Scientist: The target is a sensor histidine kinase from Brevundimonas sp., possibly just one domain of it.

Target sequence: MNWVSDLVSAMTLMAERGTRSGAPDFATYMSETLGFWARLCESRGLKLSVNGDVPPLPITLHLPLAIVLHEIMGEVVRNYEPGAVGQAAAVAFAASATDISMVVSATTPAGNDAVHAESMALVEGLVSLLGGQAVCSEPGRGGLTVKVHLPLAARQLQ

Starting minibinder: SLELIKKTILFVIDKRADKITPDDVEAVEEAVKEFFDALDDDDDDDDVEELIEDILEELKRKLS

Colleague: All structures and outcomes here come from computational prediction, with no binding measured.

Scientist: The first trial makes A27→K and L39→Q in the binder's second helix. A27 grazes target V8, and L39 grazes target M14. What happens?

Colleague: The pair comes out level with the start in the prediction. K27 reaches target V4, while Q39 has no lasting contact. Both positions seem peripheral enough to accept polar side chains. Neither substitution is kept.

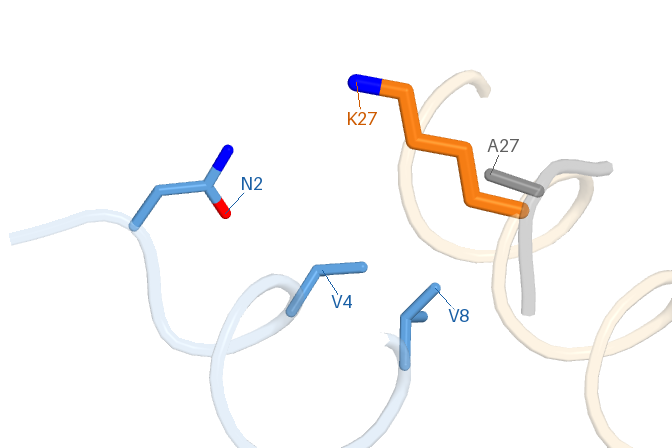
A27→K near target N2, V4 and V8, with the old side chain gray, the new one orange and target residues blue. In every panel, a dashed line is a polar contact in that particular model; the text goes by what most predictions agree on, which may be fewer bonds.

Scientist: What about T8→I and K15→L in the first helix? T8 rests against target P64, and K15 against target L122.

Colleague: That variant is far less likely to bind, by the model, which cannot place it reliably. Isoleucine may crowd the surface around P64, though losing the lysine could also be responsible.

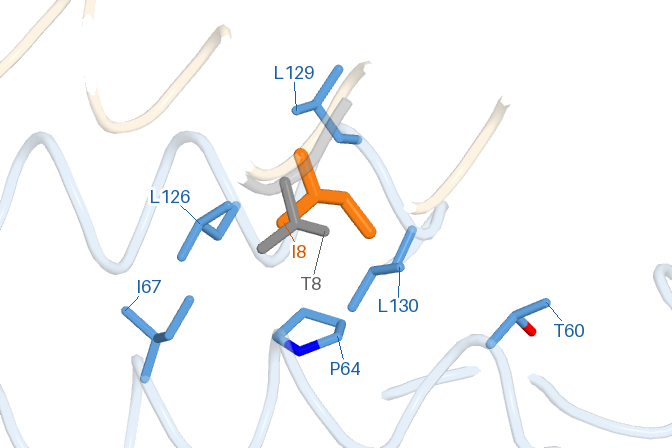
T8→I amid target T60, P64, I67, L126, L129 and L130.

Scientist: Next are D40→T, at a loop position with no stable target contact, and L59→I in the third helix, where leucine brushes target W3.

Colleague: They are expected to make little difference, so the start stands. Neither new residue engages the target, which probably explains the tolerance.

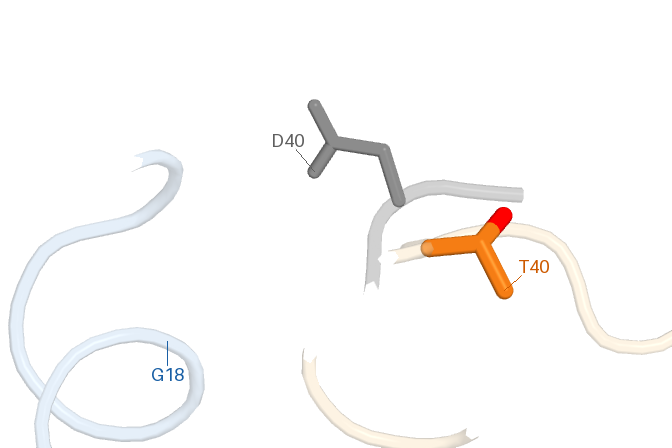
D40→T near target G18.

Scientist: And I9→M with A17→H? I9 lies against target M11 and L63, while A17, in a loop, touches target W3.

Colleague: In silico it is about a tie, and neither is adopted. M9 retains target M11 but not L63, and H17 only skims target E118. Methionine may be an adequate hydrophobic stand-in.

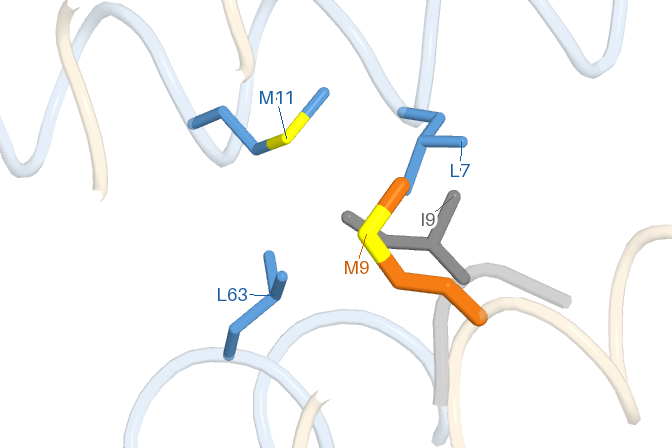
I9→M beside target L7, M11 and L63.

Scientist: Suppose T8→Y is paired with A17→I, changing the residues that meet target P64 and W3, respectively.

Colleague: This is predicted to destabilize the complex severely, leaving no trustworthy binding arrangement. Both larger replacements for T8 have now fared badly, suggesting limited room, although each comes with another substitution.

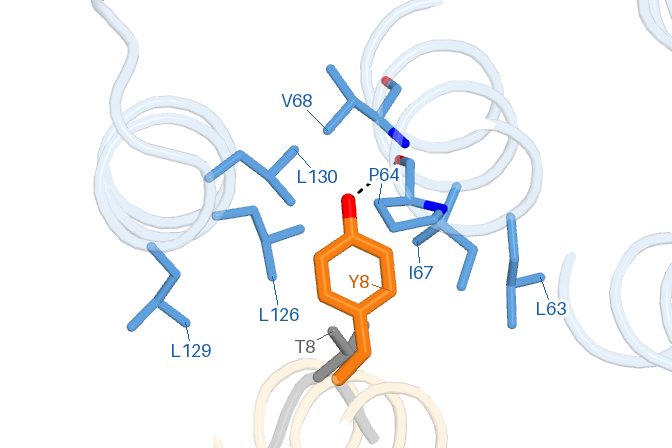
T8→Y amid target L63, P64, I67, V68, L126, L129 and L130.

Scientist: How about I9→T and A27→L? The isoleucine contacts target M11 and L63, and the alanine just reaches target V8.

Colleague: They come out behind in the prediction. T9 holds only target M11, and L27 still just reaches V8. M9 also gives up L63, without penalty, so threonine's small size and polarity may matter more than that contact.

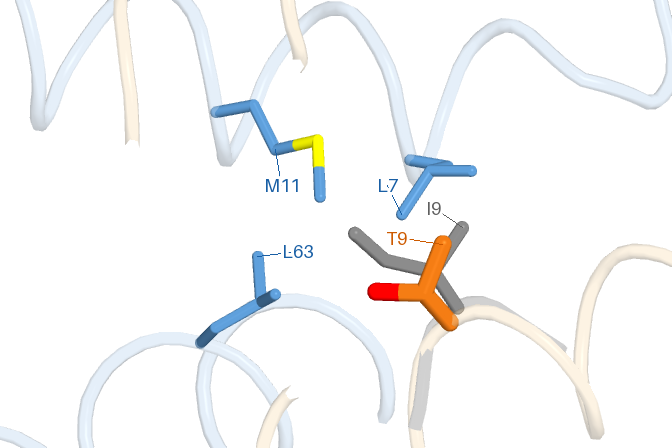
I9→T beside target L7, M11 and L63.

Scientist: Then A17→M and L59→R. A17 sits against target W3, which L59 touches lightly.

Colleague: The combination is expected to hurt. Neither newcomer settles on the target, and binder R16 loses target S119 and L122. Similar losses accompany earlier ties, so the contacts don't explain this result well.

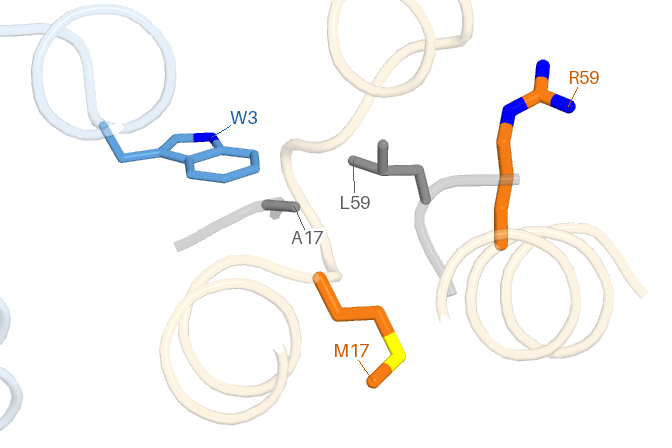
A17→M and L59→R near target W3.

Scientist: In the second helix, what do D24→S and A31→M do? D24 meets target V4, and A31 meets target V8 and M11.

Colleague: They leave the predicted binding essentially unchanged and are not retained. S24 keeps V4, while M31 keeps both partners and adds target T12. There appears to be room for a flexible hydrophobic chain at 31.

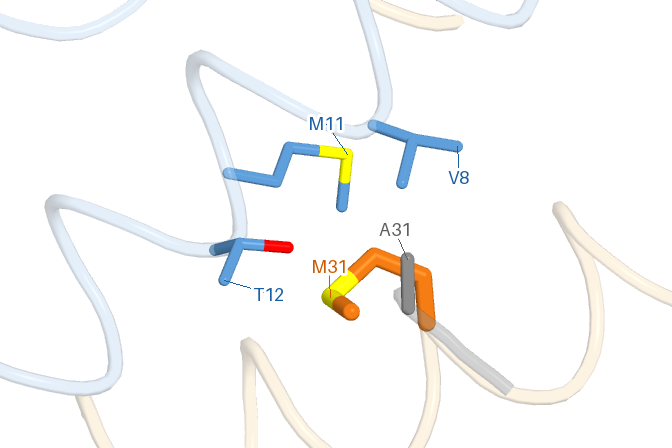
A31→M beside target V8, M11 and T12.

Scientist: Now L4→V and F11→L in the first helix. L4 leans on target L130, and F11 covers target L122, G125 and L126.

Colleague: This variant matches the start in silico without replacing it. V4 of the binder only skims target T60, L129 and L130, and binder L11 keeps target G125 and L126. Glycine has no side chain, leaving a shallow hollow that leucine apparently covers well enough.

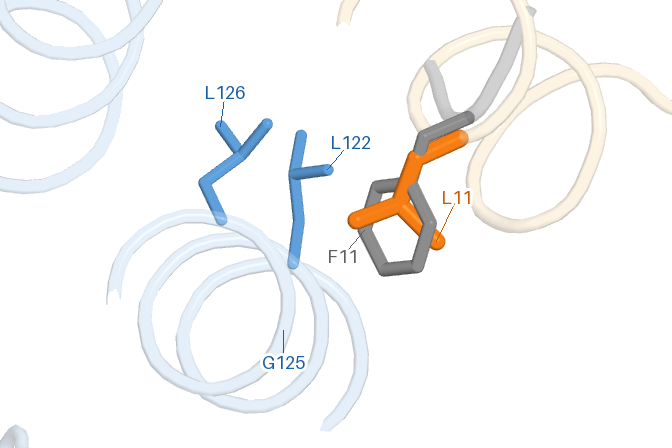
F11→L beside target L122, G125 and L126.

Scientist: What of F11→W with A31→D? F11 has that same patch around target G125, and A31 faces target V8 and M11.

Colleague: They fall far behind in the prediction, with no dependable placement on the target. Tryptophan could be too big, or aspartate could be costly to bury against nonpolar residues. This trial cannot separate the two.

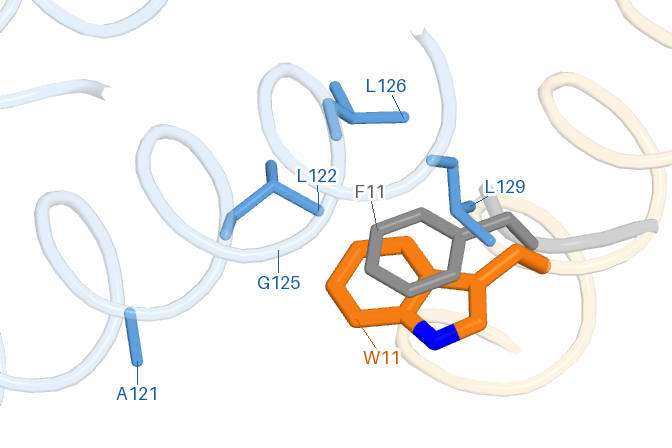
F11→W amid target A121, L122, G125, L126 and L129.

Scientist: Take E3→T and R16→V, both in the first helix. E3 has no regular partner. R16 forms salt bridges with target E71 and E118, hydrogen-bonds to target S119 and through backbone to target W3, and lies against W3 and target L122.

Colleague: The variant underperforms in silico. Binder T3 stays off the target, and V16 touches just target W3 and V4. Valine offers neither charge nor reach for the glutamates, a likely cause.

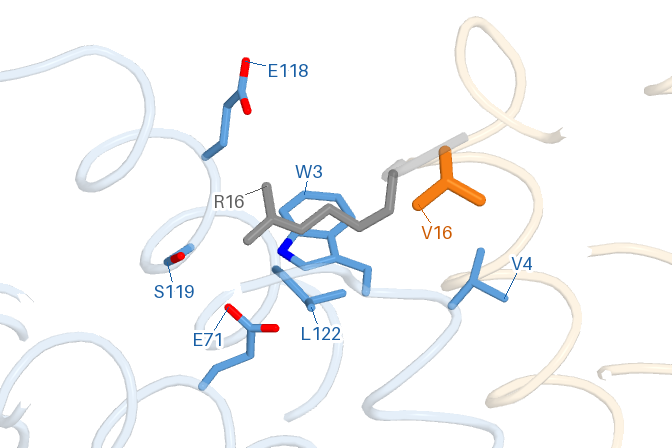
R16→V among target W3, V4, E71, E118, S119 and L122.

Scientist: And R16→Y with V28→I? R16 has that polar network, while V28, in the second helix, lightly touches target V4, L7, V8 and M11.

Colleague: By the model, this one is less likely to bind. Y16 retains target W3 and L122 and hydrogen-bonds to the backbone of target E118, but the salt bridges are gone. I28 only grazes target V4 and V8. Again the missing positive charge looks important.

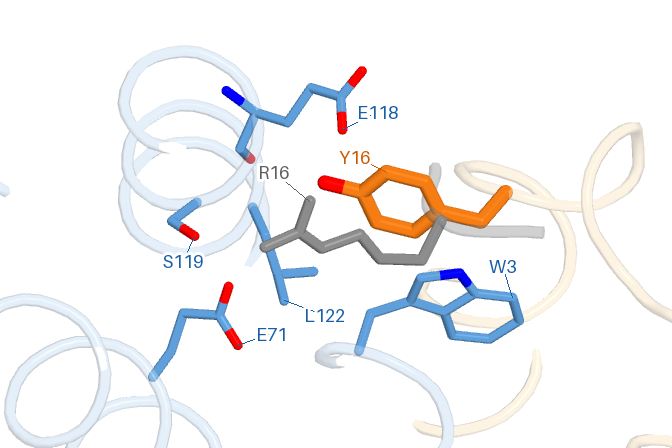
R16→Y among target W3, E71, E118, S119 and L122.

Scientist: Consider F11→P and F35→L. F11 spans target L122, G125 and L126, and F35, in the second helix, contacts target M11, M14 and L63.

Colleague: They are expected to hurt badly, and no convincing complex emerges. Proline lacks the backbone hydrogen that a helix needs, so disruption of the first helix is plausible. The start remains the best design so far.

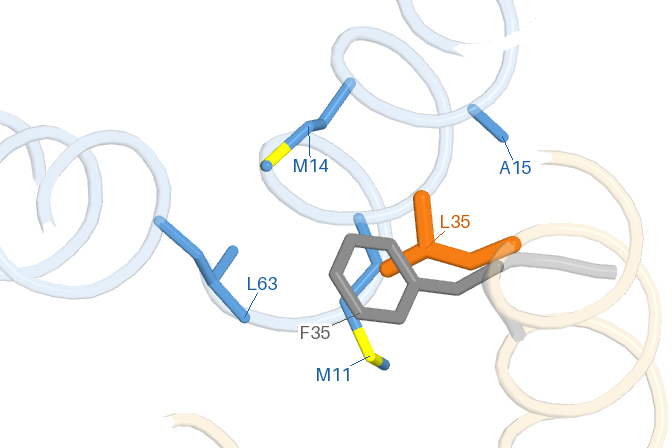
F35→L near target M11, M14, A15 and L63, with the variant laid onto the earlier design's pose.

Scientist: What if F35→L comes with E3→L? Again F35 meets target M11, M14 and L63, and E3 has no consistent contact.

Colleague: That pair is predicted to stabilize the complex and becomes the best design so far. L35 keeps target M11 and M14, binder L39 now settles against M14, and L3 stays off the target. The smaller leucine may let the second helix seat better, though E3→L could contribute. The result also points to proline as the previous trial's problem.

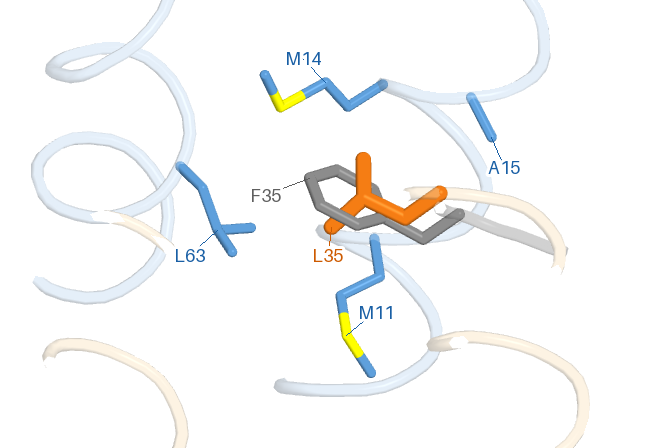
F35→L beside target M11, M14, A15 and L63.

Scientist: On that design, the next trial makes K19→S and V28→I. K19, in a loop, has no persistent partner, and V28 brushes target V4, V8 and M11.

Colleague: It outperforms the best design so far in silico, so both substitutions carry forward. I28 now nestles against target W3 and V4, although binder I13 loses W3. S19 makes no lasting contact. Isoleucine's extra carbon may fill a gap, but V28→I never appears alone, and its pairing with R16→Y falls behind.

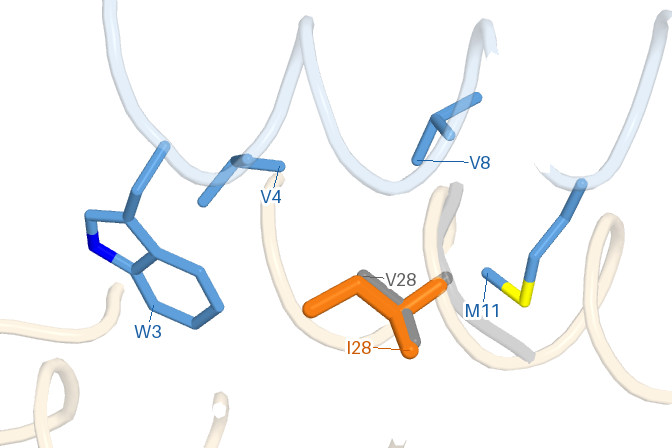
V28→I beside target W3, V4, V8 and M11.

Scientist: Now R16→K and E34→L. In this design R16 engages target W3, S119 and E71, and E34, in the second helix, rests on target A15.

Colleague: The prediction has them roughly even with the best design so far, which stays. K16 keeps W3 and the E71 salt bridge and touches target L122, while L34 only skims A15. Beside the valine and tyrosine results, this suggests positive charge matters more than arginine's hydrogen bonds.

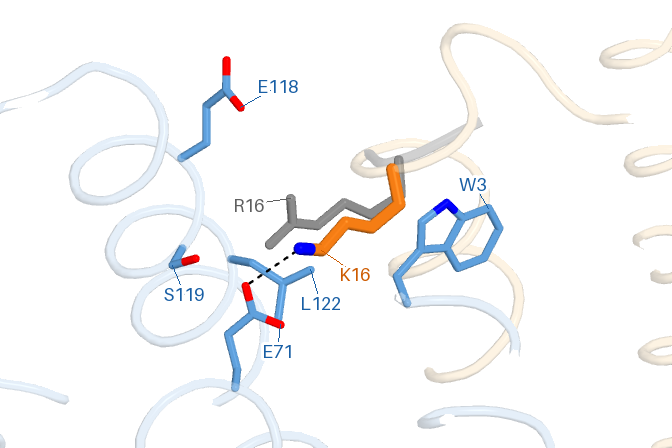
R16→K among target W3, E71, E118, S119 and L122.

Scientist: How do L4→T and F11→I fare? L4 now contacts target T60, L129 and L130, and F11 still covers target L122, G125 and L126.

Colleague: They are predicted to destabilize the complex greatly, and its geometry becomes uncertain. Threonine brings polarity to a largely nonpolar patch. Both new residues also branch next to the backbone, which may suit the helix or the fit less well. Either could be responsible.

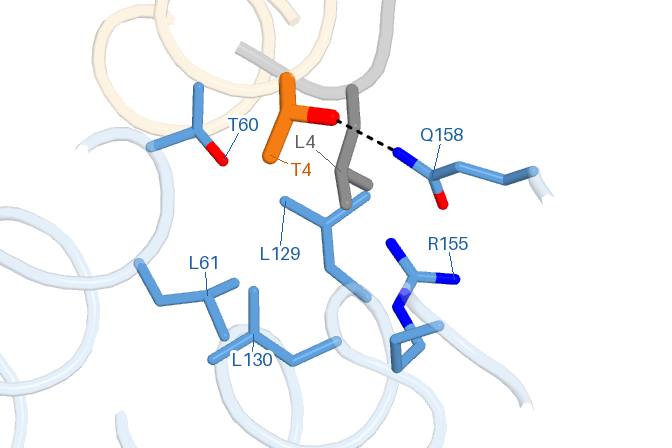
L4→T near target T60, L61, L129, L130, R155 and Q158.

Scientist: And E34→T with L35→Y? E34 touches target A15, and L35 sits against target M11, M14 and A15.

Colleague: They underperform by a wide margin in silico. T34 hardly reaches A15. Y35 contacts target M11, M14 and L63, as phenylalanine does in the start, and binder L39 loses M14. The ring may undo the closer seating, with its hydroxyl adding a burial cost, but E34→T may share the blame.

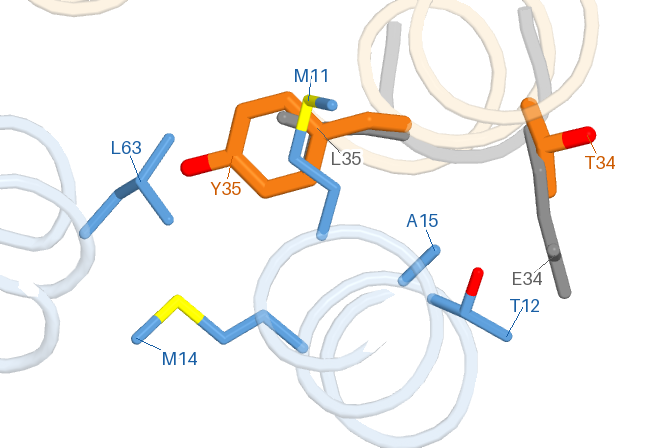
L35→Y and E34→T near target M11, T12, M14, A15 and L63.

Scientist: Which design is best overall?

Colleague: The one carrying E3→L, K19→S, V28→I and F35→L. It comes out far ahead of the start in the prediction, with a confidently modelled interface.

Final sequence: SLLLIKKTILFVIDKRADSITPDDVEAIEEAVKELFDALDDDDDDDDVEELIEDILEELKRKLS

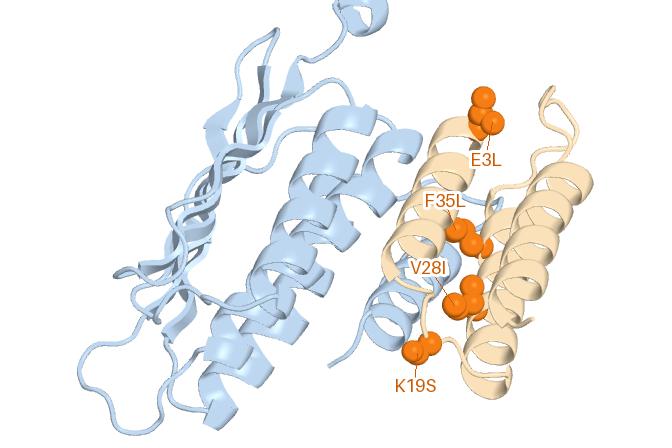
The final complex, with the target pale blue, the binder pale orange and side chains that differ from the start as orange spheres.

Scientist: So what does this target want from a binder?

Colleague: The predictions favor two helices presenting mostly hydrophobic side chains of moderate size. On the first, they favor leucine or valine at 4, near target L130, and a small threonine at 8, against target P64. Isoleucine or methionine suits 9, against target M11, and phenylalanine or leucine suits 11, over target G125 and L126. Binder V12 adds contact with target I67 and L126, and position 16 prefers a long, positive side chain that reaches target E71.

On the second helix, they favor isoleucine at 28, against target W3 and V4, alanine or methionine at 31, and leucine at 35, against target M11 and M14.

Since the substitutions come in pairs, the cautions are inferences. The predictions argue against bulk at 8, threonine at 4 or 9, proline, tryptophan or isoleucine at 11, an uncharged residue at 16, aspartate at 31 and tyrosine at 35.